The surface this binder covers is a stretch of neighboring strands, with an adjoining loop, on an outer membrane protein from Moritella. Much of it is nonpolar or aromatic, with polar and charged side chains among the rest. The binder is a helical miniprotein of 63 residues. Every complex described here is a model, and every binding outcome is a prediction drawn from such models, not a measurement.

Target sequence: MKKQLLALTILTALSNNVTADMLGTYFGADVWKSGVDGTLSYNNTDFTTDYEDTYNYRIYAKFEHPIPLIPNVALSLSNIDIEGSSAGENINLKTVDFTLYYEFLDNDIVSLDAGVTWRQLNGTFEDGSTDVSFSGPLPMGYAYGEVGLPMFPLKAFAMINAIGITGDVYGDAEIGLAFMINPGYVLDWSIRAGYRIQQLDFKVDDVKADATIDGVFVGLEGHF

Starting binder sequence: QLEPIVKLVQSLISVASQARDILEPFKDNPVARMLIRLLEKPIDILEDIDDELERAARRRRRQ

Co-folded model of the target and the binder:
């Protein structure tokens, strides 16, 4: 069966079985201007990079439904390029996230979600004479919350994905504000701005990371 | 004009600072340390914004 026909059939089935009040779909993209601080090791050889401003991208979608025993689903794709200014160092990290979550509270003012994220991490490290690839799954706890701010078309939000193992942590967290452009429409949009931190404290194959990536981000989110 | 924005910024600083203070006793925990770091940069940014807004408000009262 051709991919185009299958995609059309799936979209048609979703359209026929859904009302706007019973389902919620969020989709968005953001740009993260981030700096890196820390070390990366391969075979017990440490690499410390001078960070440069890097622009990293994330796209995501969330699918919410009214059935209380079935979790909601989120997908996220991220690409992080980290360029060193010395010795031609380059680190690339690609992630694919699957999140299953429940809404514990969702009213017009406050939303609280919690669940689990399965992150598939794929990375490369290059320094002109060394070319290393690594990959691995990273199960994490997930939480998300938001609260509306009176007097303004604004929400404050926070999200965390983290796991602590043997006293170390791998984590990815953000906080920020969302400006609601056209609340109340079937398709509504928000501009998001905030601060994101990612703590990389892990060992995969012969690669060790002890680094922090943090910086401001801005993005656009649609909801229907 | 400036008053609602000043109050918003000061409220955000207060909430973020209280969250950091609640986390401070737990700073031996690496997740708590990460969250403290996450809060400190936005607090600094908001404090700079508050200083600029305070200067702007003072200029308007003198005129």
């Amino acid at each position: 069966m051709k991919k185009q026909l299958l995609a059309l059939t799936i979209l048609t089935a979703l359209s026929n079985n859904v009302t706007a009040d019973m389902l919620g779909t969020y989709f968005g993209a953001d740009v993260w201007k981030s700096g890196v601080d820390g070390t990366l090791s391969y075979n017990n050889t440490d690499f410390t990079t001078d960070y440069e401003d890097t622009y990293n991208y994330r796209i995501y979608a969330k699918f919410e439904h009214p059935i209380p025993l079935i979790p909601n689903v989120a997908l996220s794709l991220s690409n992080i390029d980290i360029e060193g200014s010395s010795a031609g160092e380059n680190i690339n990290l690609k992630t694919v996230d699957f999140t299953l979550y429940y809404e514990f509270l969702d009213n017009d003012i406050v939303s609280l979600d919690a669940g689990v994220t399965w992150r598939q991490l794929n990375g490369t490290f290059e320094d002109g004479s060394t070319d290393v690839s690594f990959s691995g799954p990273l199960p994490m706890g997930y939480a998300y919350g938001e609260v509306g701010l009176p007097m303004f078309p604004l929400k404050a939000f926070a999200m965390i994905n983290a796991i602590g193992i043997t006293g170390d942590v791998y984590g990815d967290a953000e906080i920020g504000l969302a400006f609601m452009i056209n609340p109340g429409y079937v398709l509504d949009w928000s501009i998001r701005a905030g601060y994101r931190i990612q703590q990389l404290d892990f060992k995969v194959d012969d690669v060790k990371a002890d680094a922090t990536i943090d910086g401001v981000f801005v993005g656009l989110e649609g909801h229907f | 004009q400036l008053e609602p924005i000043v109050k918003l910024v000061q409220s955000l600083i207060s909430v973020a600072s209280q969250a950091r203070d609640i986390l401070e006793p737990f700073k031996d925990n690496p997740v708590a340390r990460m969250l403290i770091r996450l809060l400190e940069k936005p607090i600094d940014i908001l404090e700079d914004i508050d200083d600029e807004l305070e200067r702007a408000a003072r200029r308007r009262r003198r005129q």

Each candidate makes one or more replacements in the binder and is compared with the working design, the best one up to that point.

What happens with threonine in place of Pro42, in the binder's second helix?

Predicted binding is improved, and the replacement is kept. Proline lies against the target's Ile175 and Tyr195, while threonine holds only Ile175. Elsewhere, binder Val31 gains target Ala162, binder Ile45 meets Tyr195, and binder Lys41 forms a salt bridge with target Asp214. Proline interrupts helical hydrogen bonding, so removing it may let the helix settle differently.

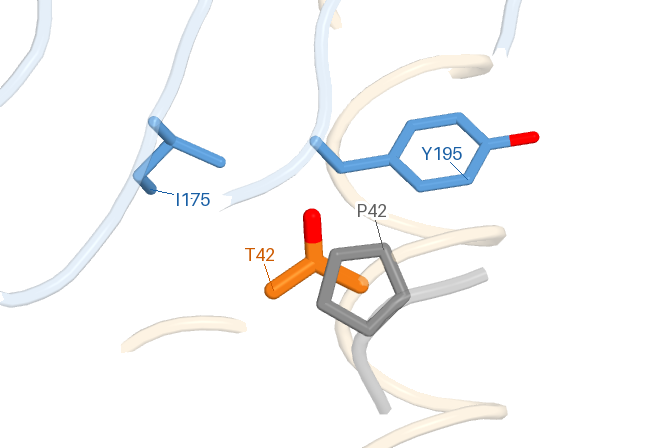
Threonine in place of Pro42 beside Ile175 and Tyr195, with the old side chain gray, the new one orange and target residues blue. Here and below, any dashes link polar atoms that lie close in one sampled model; the text counts only contacts that most of the models share.

How does the binder fare with alanine in place of Leu35 and isoleucine in place of Leu38?

The predicted loss is large, and no reliable bound arrangement emerges. In the working design, Leu35 rests on target Ile160, and Leu38 lies across the target's Ala173, Glu174, Ile175, Tyr195 and Ile197. Alanine shortens one side chain and isoleucine branches the other nearer the backbone. Either could spoil the fit.

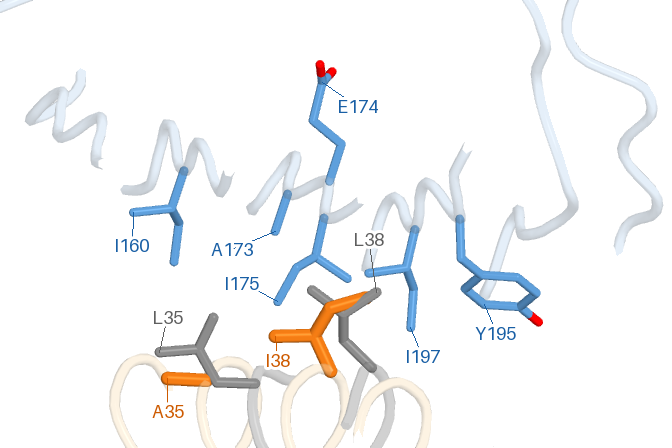
Alanine in place of Leu35 and isoleucine in place of Leu38, with target Ile160, Ile175, Tyr195 and Ile197.

What does methionine do in place of Ile5, in the first helix?

Predicted binding is essentially unchanged, so the working design stands. Isoleucine only grazes Phe152 in the target's loop, whereas the longer methionine settles against it. Closer contact here apparently adds little.

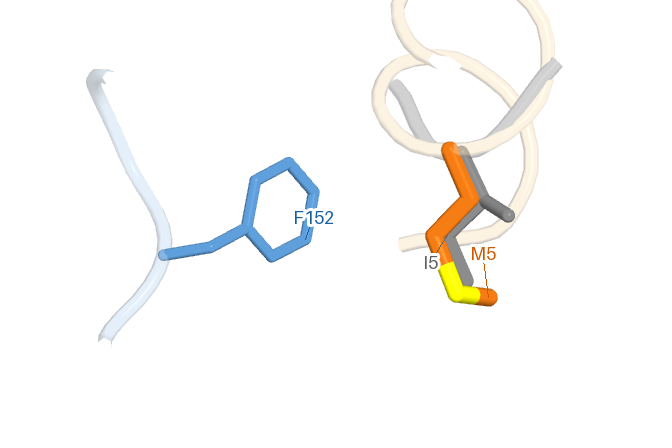
Methionine in place of Ile5, near target Phe152.

What follows from glutamine in place of Leu8 together with phenylalanine in place of Leu35?

Predicted affinity decreases. Leu8 sits against target Phe152, but polar glutamine merely brushes the stretch from Leu149 to Phe152. Phe35 trades target Ile160 for Ile175, which binder Leu39 also reaches, and binder Met34 loses target Ile197. Weaker nonpolar packing at position 8 or the shifted contacts of the second helix could be responsible.

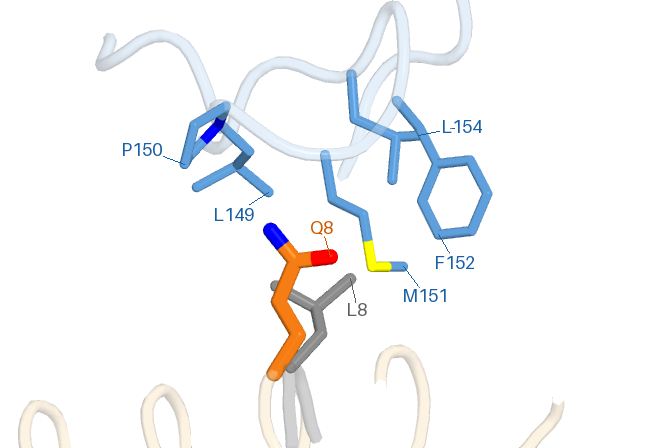
Glutamine in place of Leu8, with target Leu149, Pro150, Met151 and Phe152.

What about isoleucine in place of Leu8 and arginine in place of Met34?

The pair is predicted to be severely damaging, and the binder's placement becomes uncertain. Leu8 normally meets target Phe152, while Met34 spreads over the target's Ile160, Gly171, Ile197 and Gln199. Burying a charge on that mostly nonpolar patch is a plausible cost, though neither replacement is tested alone.

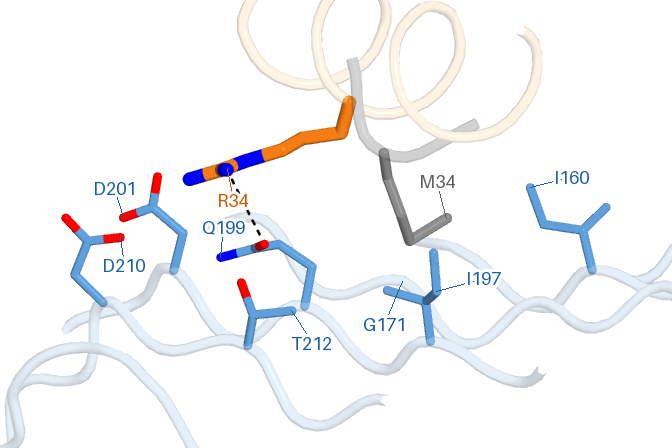
Arginine in place of Met34, with target Ile160, Gly171, Ile197 and Gln199.

How does phenylalanine compare in place of Ile45, farther along the second helix?

It brings a predicted loss. Isoleucine leans on target Tyr195, and the ring moves to Val216 instead. Binder Leu8 also loses target Phe152, and binder Val31 loses target Ala162. These distant changes suggest that the rigid ring shifts the whole binder.

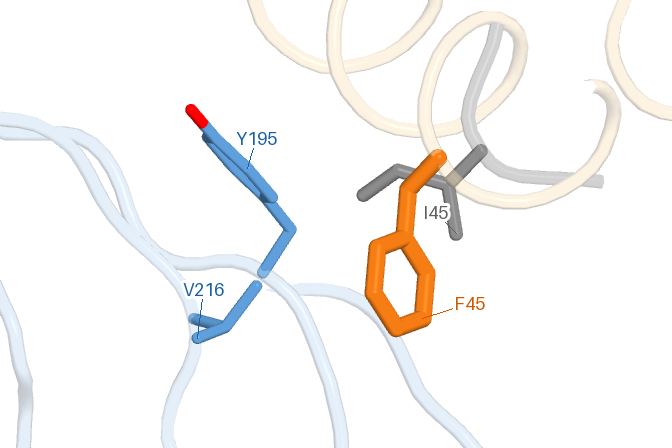
Phenylalanine in place of Ile45, with target Tyr195 and Val216.

What comes of alanine in place of Pro30 and asparagine in place of Leu38?

Predicted binding is greatly reduced, with no dependable model of the complex. Pro30, at the start of the second helix, touches the target's Gly167 and Val169. Small, polar asparagine seems a poor match for the surface Leu38 covers around target Ile175, Tyr195 and Ile197, but the alanine may contribute too.

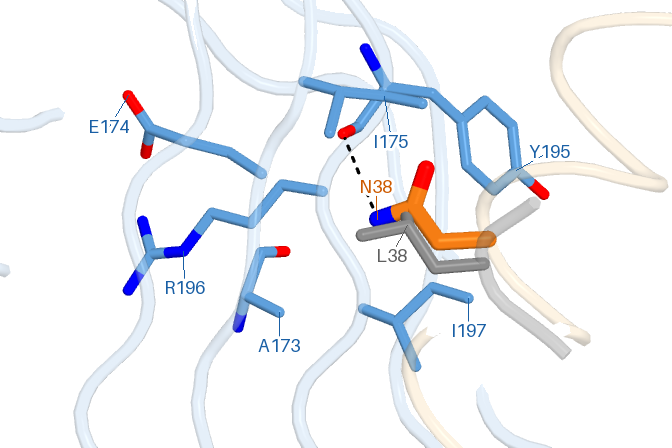
Asparagine in place of Leu38, with target Ala173, Ile175, Tyr195 and Ile197.

What does alanine in place of Leu35 do on its own?

Predicted affinity decreases, and the bound position is again uncertain. A methyl group probably cannot fill the space leucine occupies against target Ile160. The loss is smaller than when isoleucine also replaces Leu38, which suggests that the isoleucine does harm of its own.

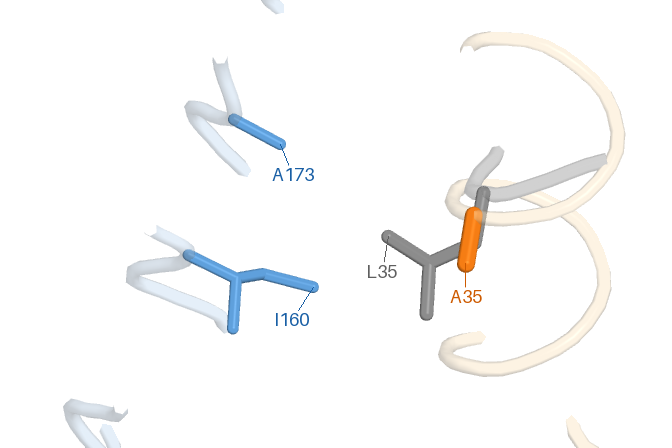
Alanine in place of Leu35, near target Ile160 and Ala173.

What is the effect of methionine in place of Val31, early in the second helix?

The replacement is predicted to be damaging. Both side chains lie against target Ala162, so the contacts do not explain the result. Methionine's flexibility may be a cost when it gains no new partner.

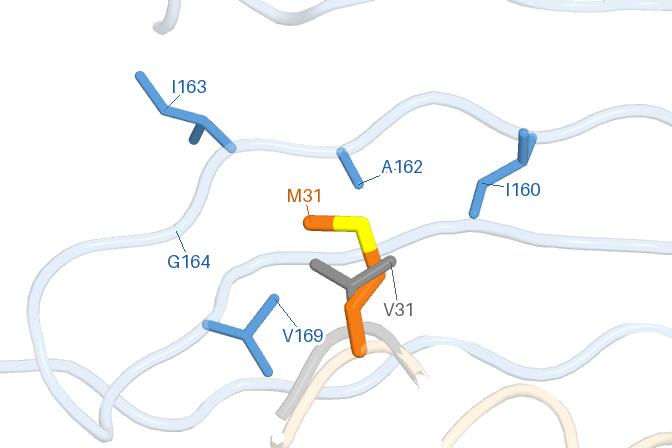
Methionine in place of Val31, with target Ile160, Ala162 and Val169.

What about leucine in place of Val31, along with glutamine in place of Glu40?

This candidate gives a predicted gain and becomes the working design. Leucine keeps target Ala162 and adds Val169, while neither residue at position 40 holds a steady contact. Binder Arg37 exchanges hydrogen bonds to the target's Gln199 and Thr212 for salt bridges with its Asp37 and Asp214, still lying against Thr212. Binder Lys41 loses its own bridge to Asp214. Leucine's wider coverage may help, but so may the rearranged charges.

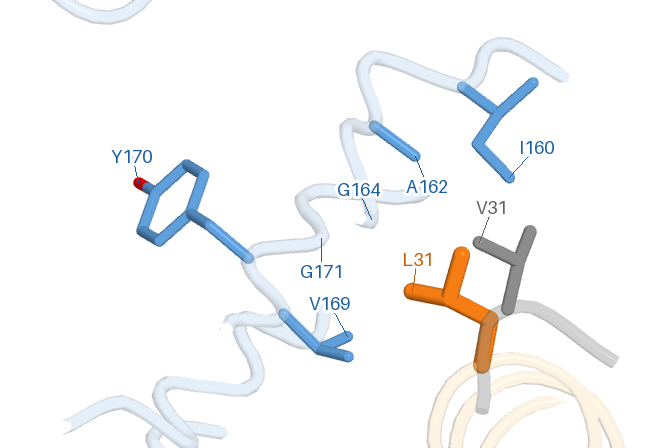
Leucine in place of Val31, with target Ile160, Ala162 and Val169.

What happens with leucine in place of Ala16, in the first helix?

Predicted affinity increases, and the leucine is carried forward. Alanine makes no lasting contact, whereas leucine reaches target Ile175. The likely benefit is more buried nonpolar surface, at a residue the second helix already uses.

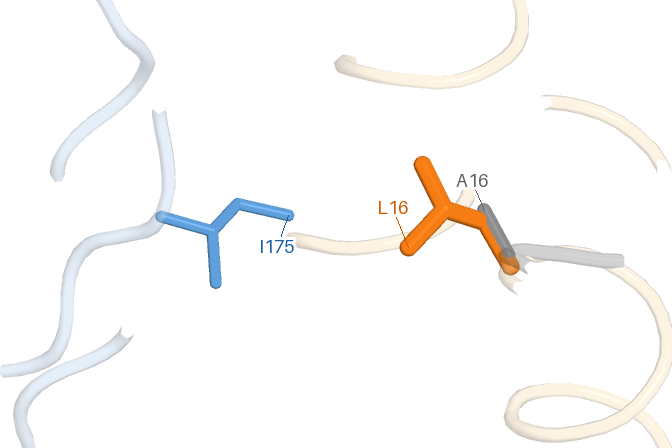
Leucine in place of Ala16, near target Ile175.

How do alanine in place of Lys41 and valine in place of Thr42 fare together?

Predicted binding is sharply reduced. Position 41 still touches target Tyr195, position 42 still touches target Ile175, and binder Leu39 gains Ile175, so the contacts offer little explanation. Losing lysine's long chain, or its positive charge near target Asp214, could matter, as could losing threonine's hydroxyl.

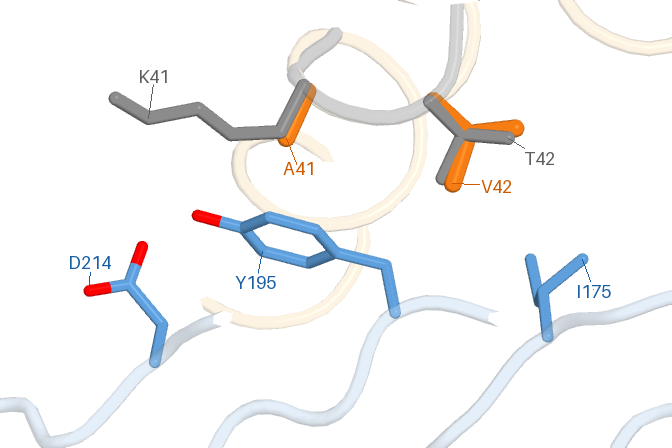
Alanine in place of Lys41 and valine in place of Thr42, with target Ile175, Tyr195 and Asp214.

What results from lysine in place of Asn29 and phenylalanine in place of Leu39?

The combination is predicted to be advantageous, and both replacements are kept. Position 29, in the loop between the helices, has no steady target contact before or after. Leu39 only skims target Ile175, while phenylalanine rests firmly on it. That fuller packing is the more evident explanation, although an indirect effect of the lysine remains possible.

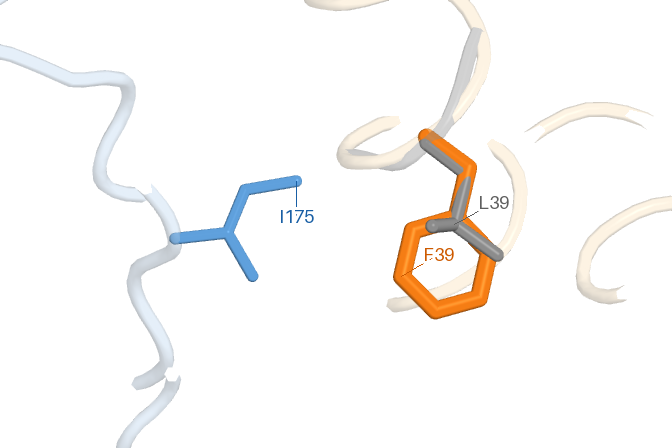
Phenylalanine in place of Leu39, near target Ile175.

What about phenylalanine in place of Leu8 with methionine in place of Ile45?

Predicted binding is improved, and this becomes the working design. Leu8 by now touches the target's Leu149 and Phe152. The ring leaves Phe152 and spreads over Val147, Gly148, Leu149, Leu154, Lys155 and Ala156, where small residues may leave it room to lie flat. Met45 keeps target Tyr195 and adds Val216, whereas phenylalanine there gives up Tyr195. Binder Leu12 moves from target Leu177 to Ala156, and binder Leu16 loses target Ile175. Broader coverage at either replaced position could account for the gain.

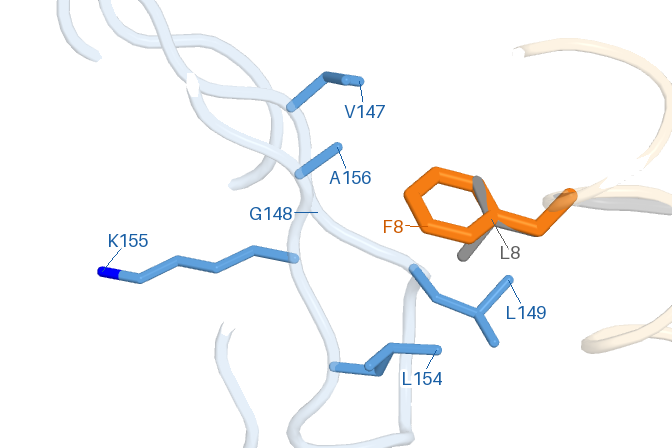
Phenylalanine in place of Leu8, with target Val147, Gly148, Leu149, Leu154, Lys155 and Ala156, and the old binder laid onto the new pose.

What does serine do in place of Pro30?

It is predicted to be tolerated, with about the same result, and the working design keeps proline. Both residues meet the target's Val169 and Asp201, and serine adds a hydrogen bond to Asp201. That bond may only make up for the ones both groups would otherwise form with water.

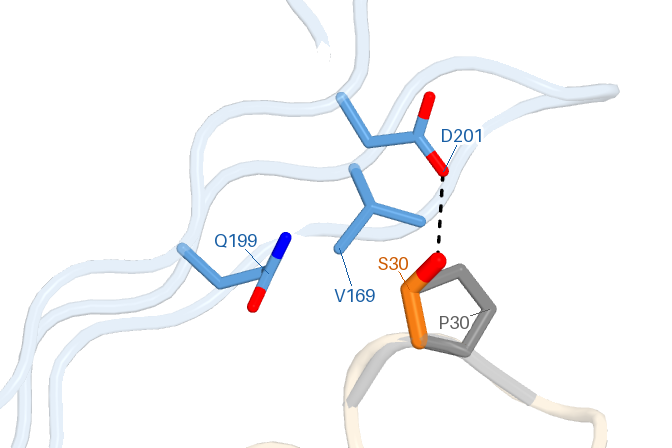
Serine in place of Pro30, with target Val169, Gln199 and Asp201.

What happens with arginine in place of Leu38?

A large predicted loss follows, and the model cannot place the binder with confidence. Leucine fits among the target's Ala173, Glu174, Ile175, Tyr195 and Ile197. Arginine is probably too long and too charged for that seat. With the isoleucine and asparagine candidates, this suggests that both shape and nonpolar character matter here.

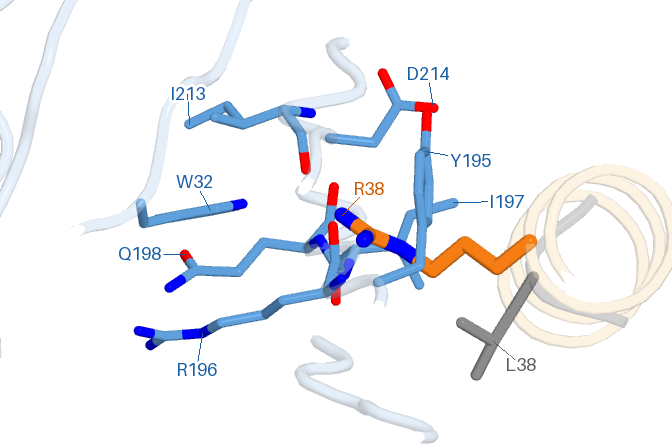
Arginine in place of Leu38, laid onto the earlier design's pose, with target Tyr195, Arg196 and Ile197.

Which design comes out best overall?

It is the one carrying Phe8, Leu16, Lys29, Leu31, Phe39, Gln40, Thr42 and Met45. Its predicted binding is greatly improved over the start, and its interface is modeled with confidence.

Final binder sequence: QLEPIVKFVQSLISVLSQARDILEPFKDKPLARMLIRLFQKTIDMLEDIDDELERAARRRRRQ

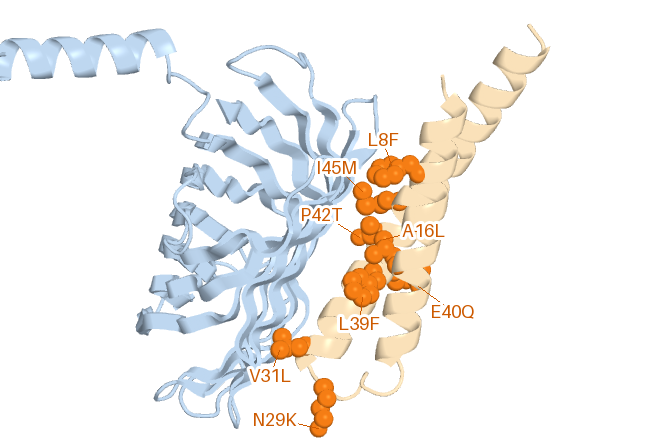
The whole final complex, with the target pale blue, the binder pale orange and side chains that differ from the start as orange spheres.

What does this target want from a binder?

The predictions favor a nonpolar helical face across its strands. Binder Leu38 sits at the center, among target Ile175, Tyr195 and Ile197, with Leu35 on target Ile160 and Met34 over target Gly171 and Ile197. Threonine is preferred to proline at binder position 42, and leucine to alanine at 16, although that leucine's direct contact does not persist.

Around this core, the predictions favor wider nonpolar coverage: binder Phe8 on the target's Val147 to Ala156 region, Leu31 on its Ala162 and Val169, Phe39 on its Ile175, and Met45 across its Tyr195 and Val216. Each arrives with another replacement, so their separate worth is uncertain. The favored design also pairs binder Arg37 with target Asp37 and Asp214, and keeps binder Lys41 along target Tyr195.

The predictions argue against arginine at binder position 38, alanine at 35, methionine at 31 and phenylalanine at 45. From paired replacements, they also urge caution with other changes at 38, polar or charged residues at 8 and 34, and alanine at 41 combined with valine at 42. Extra contact at positions 5 and 30 brings no clear predicted gain.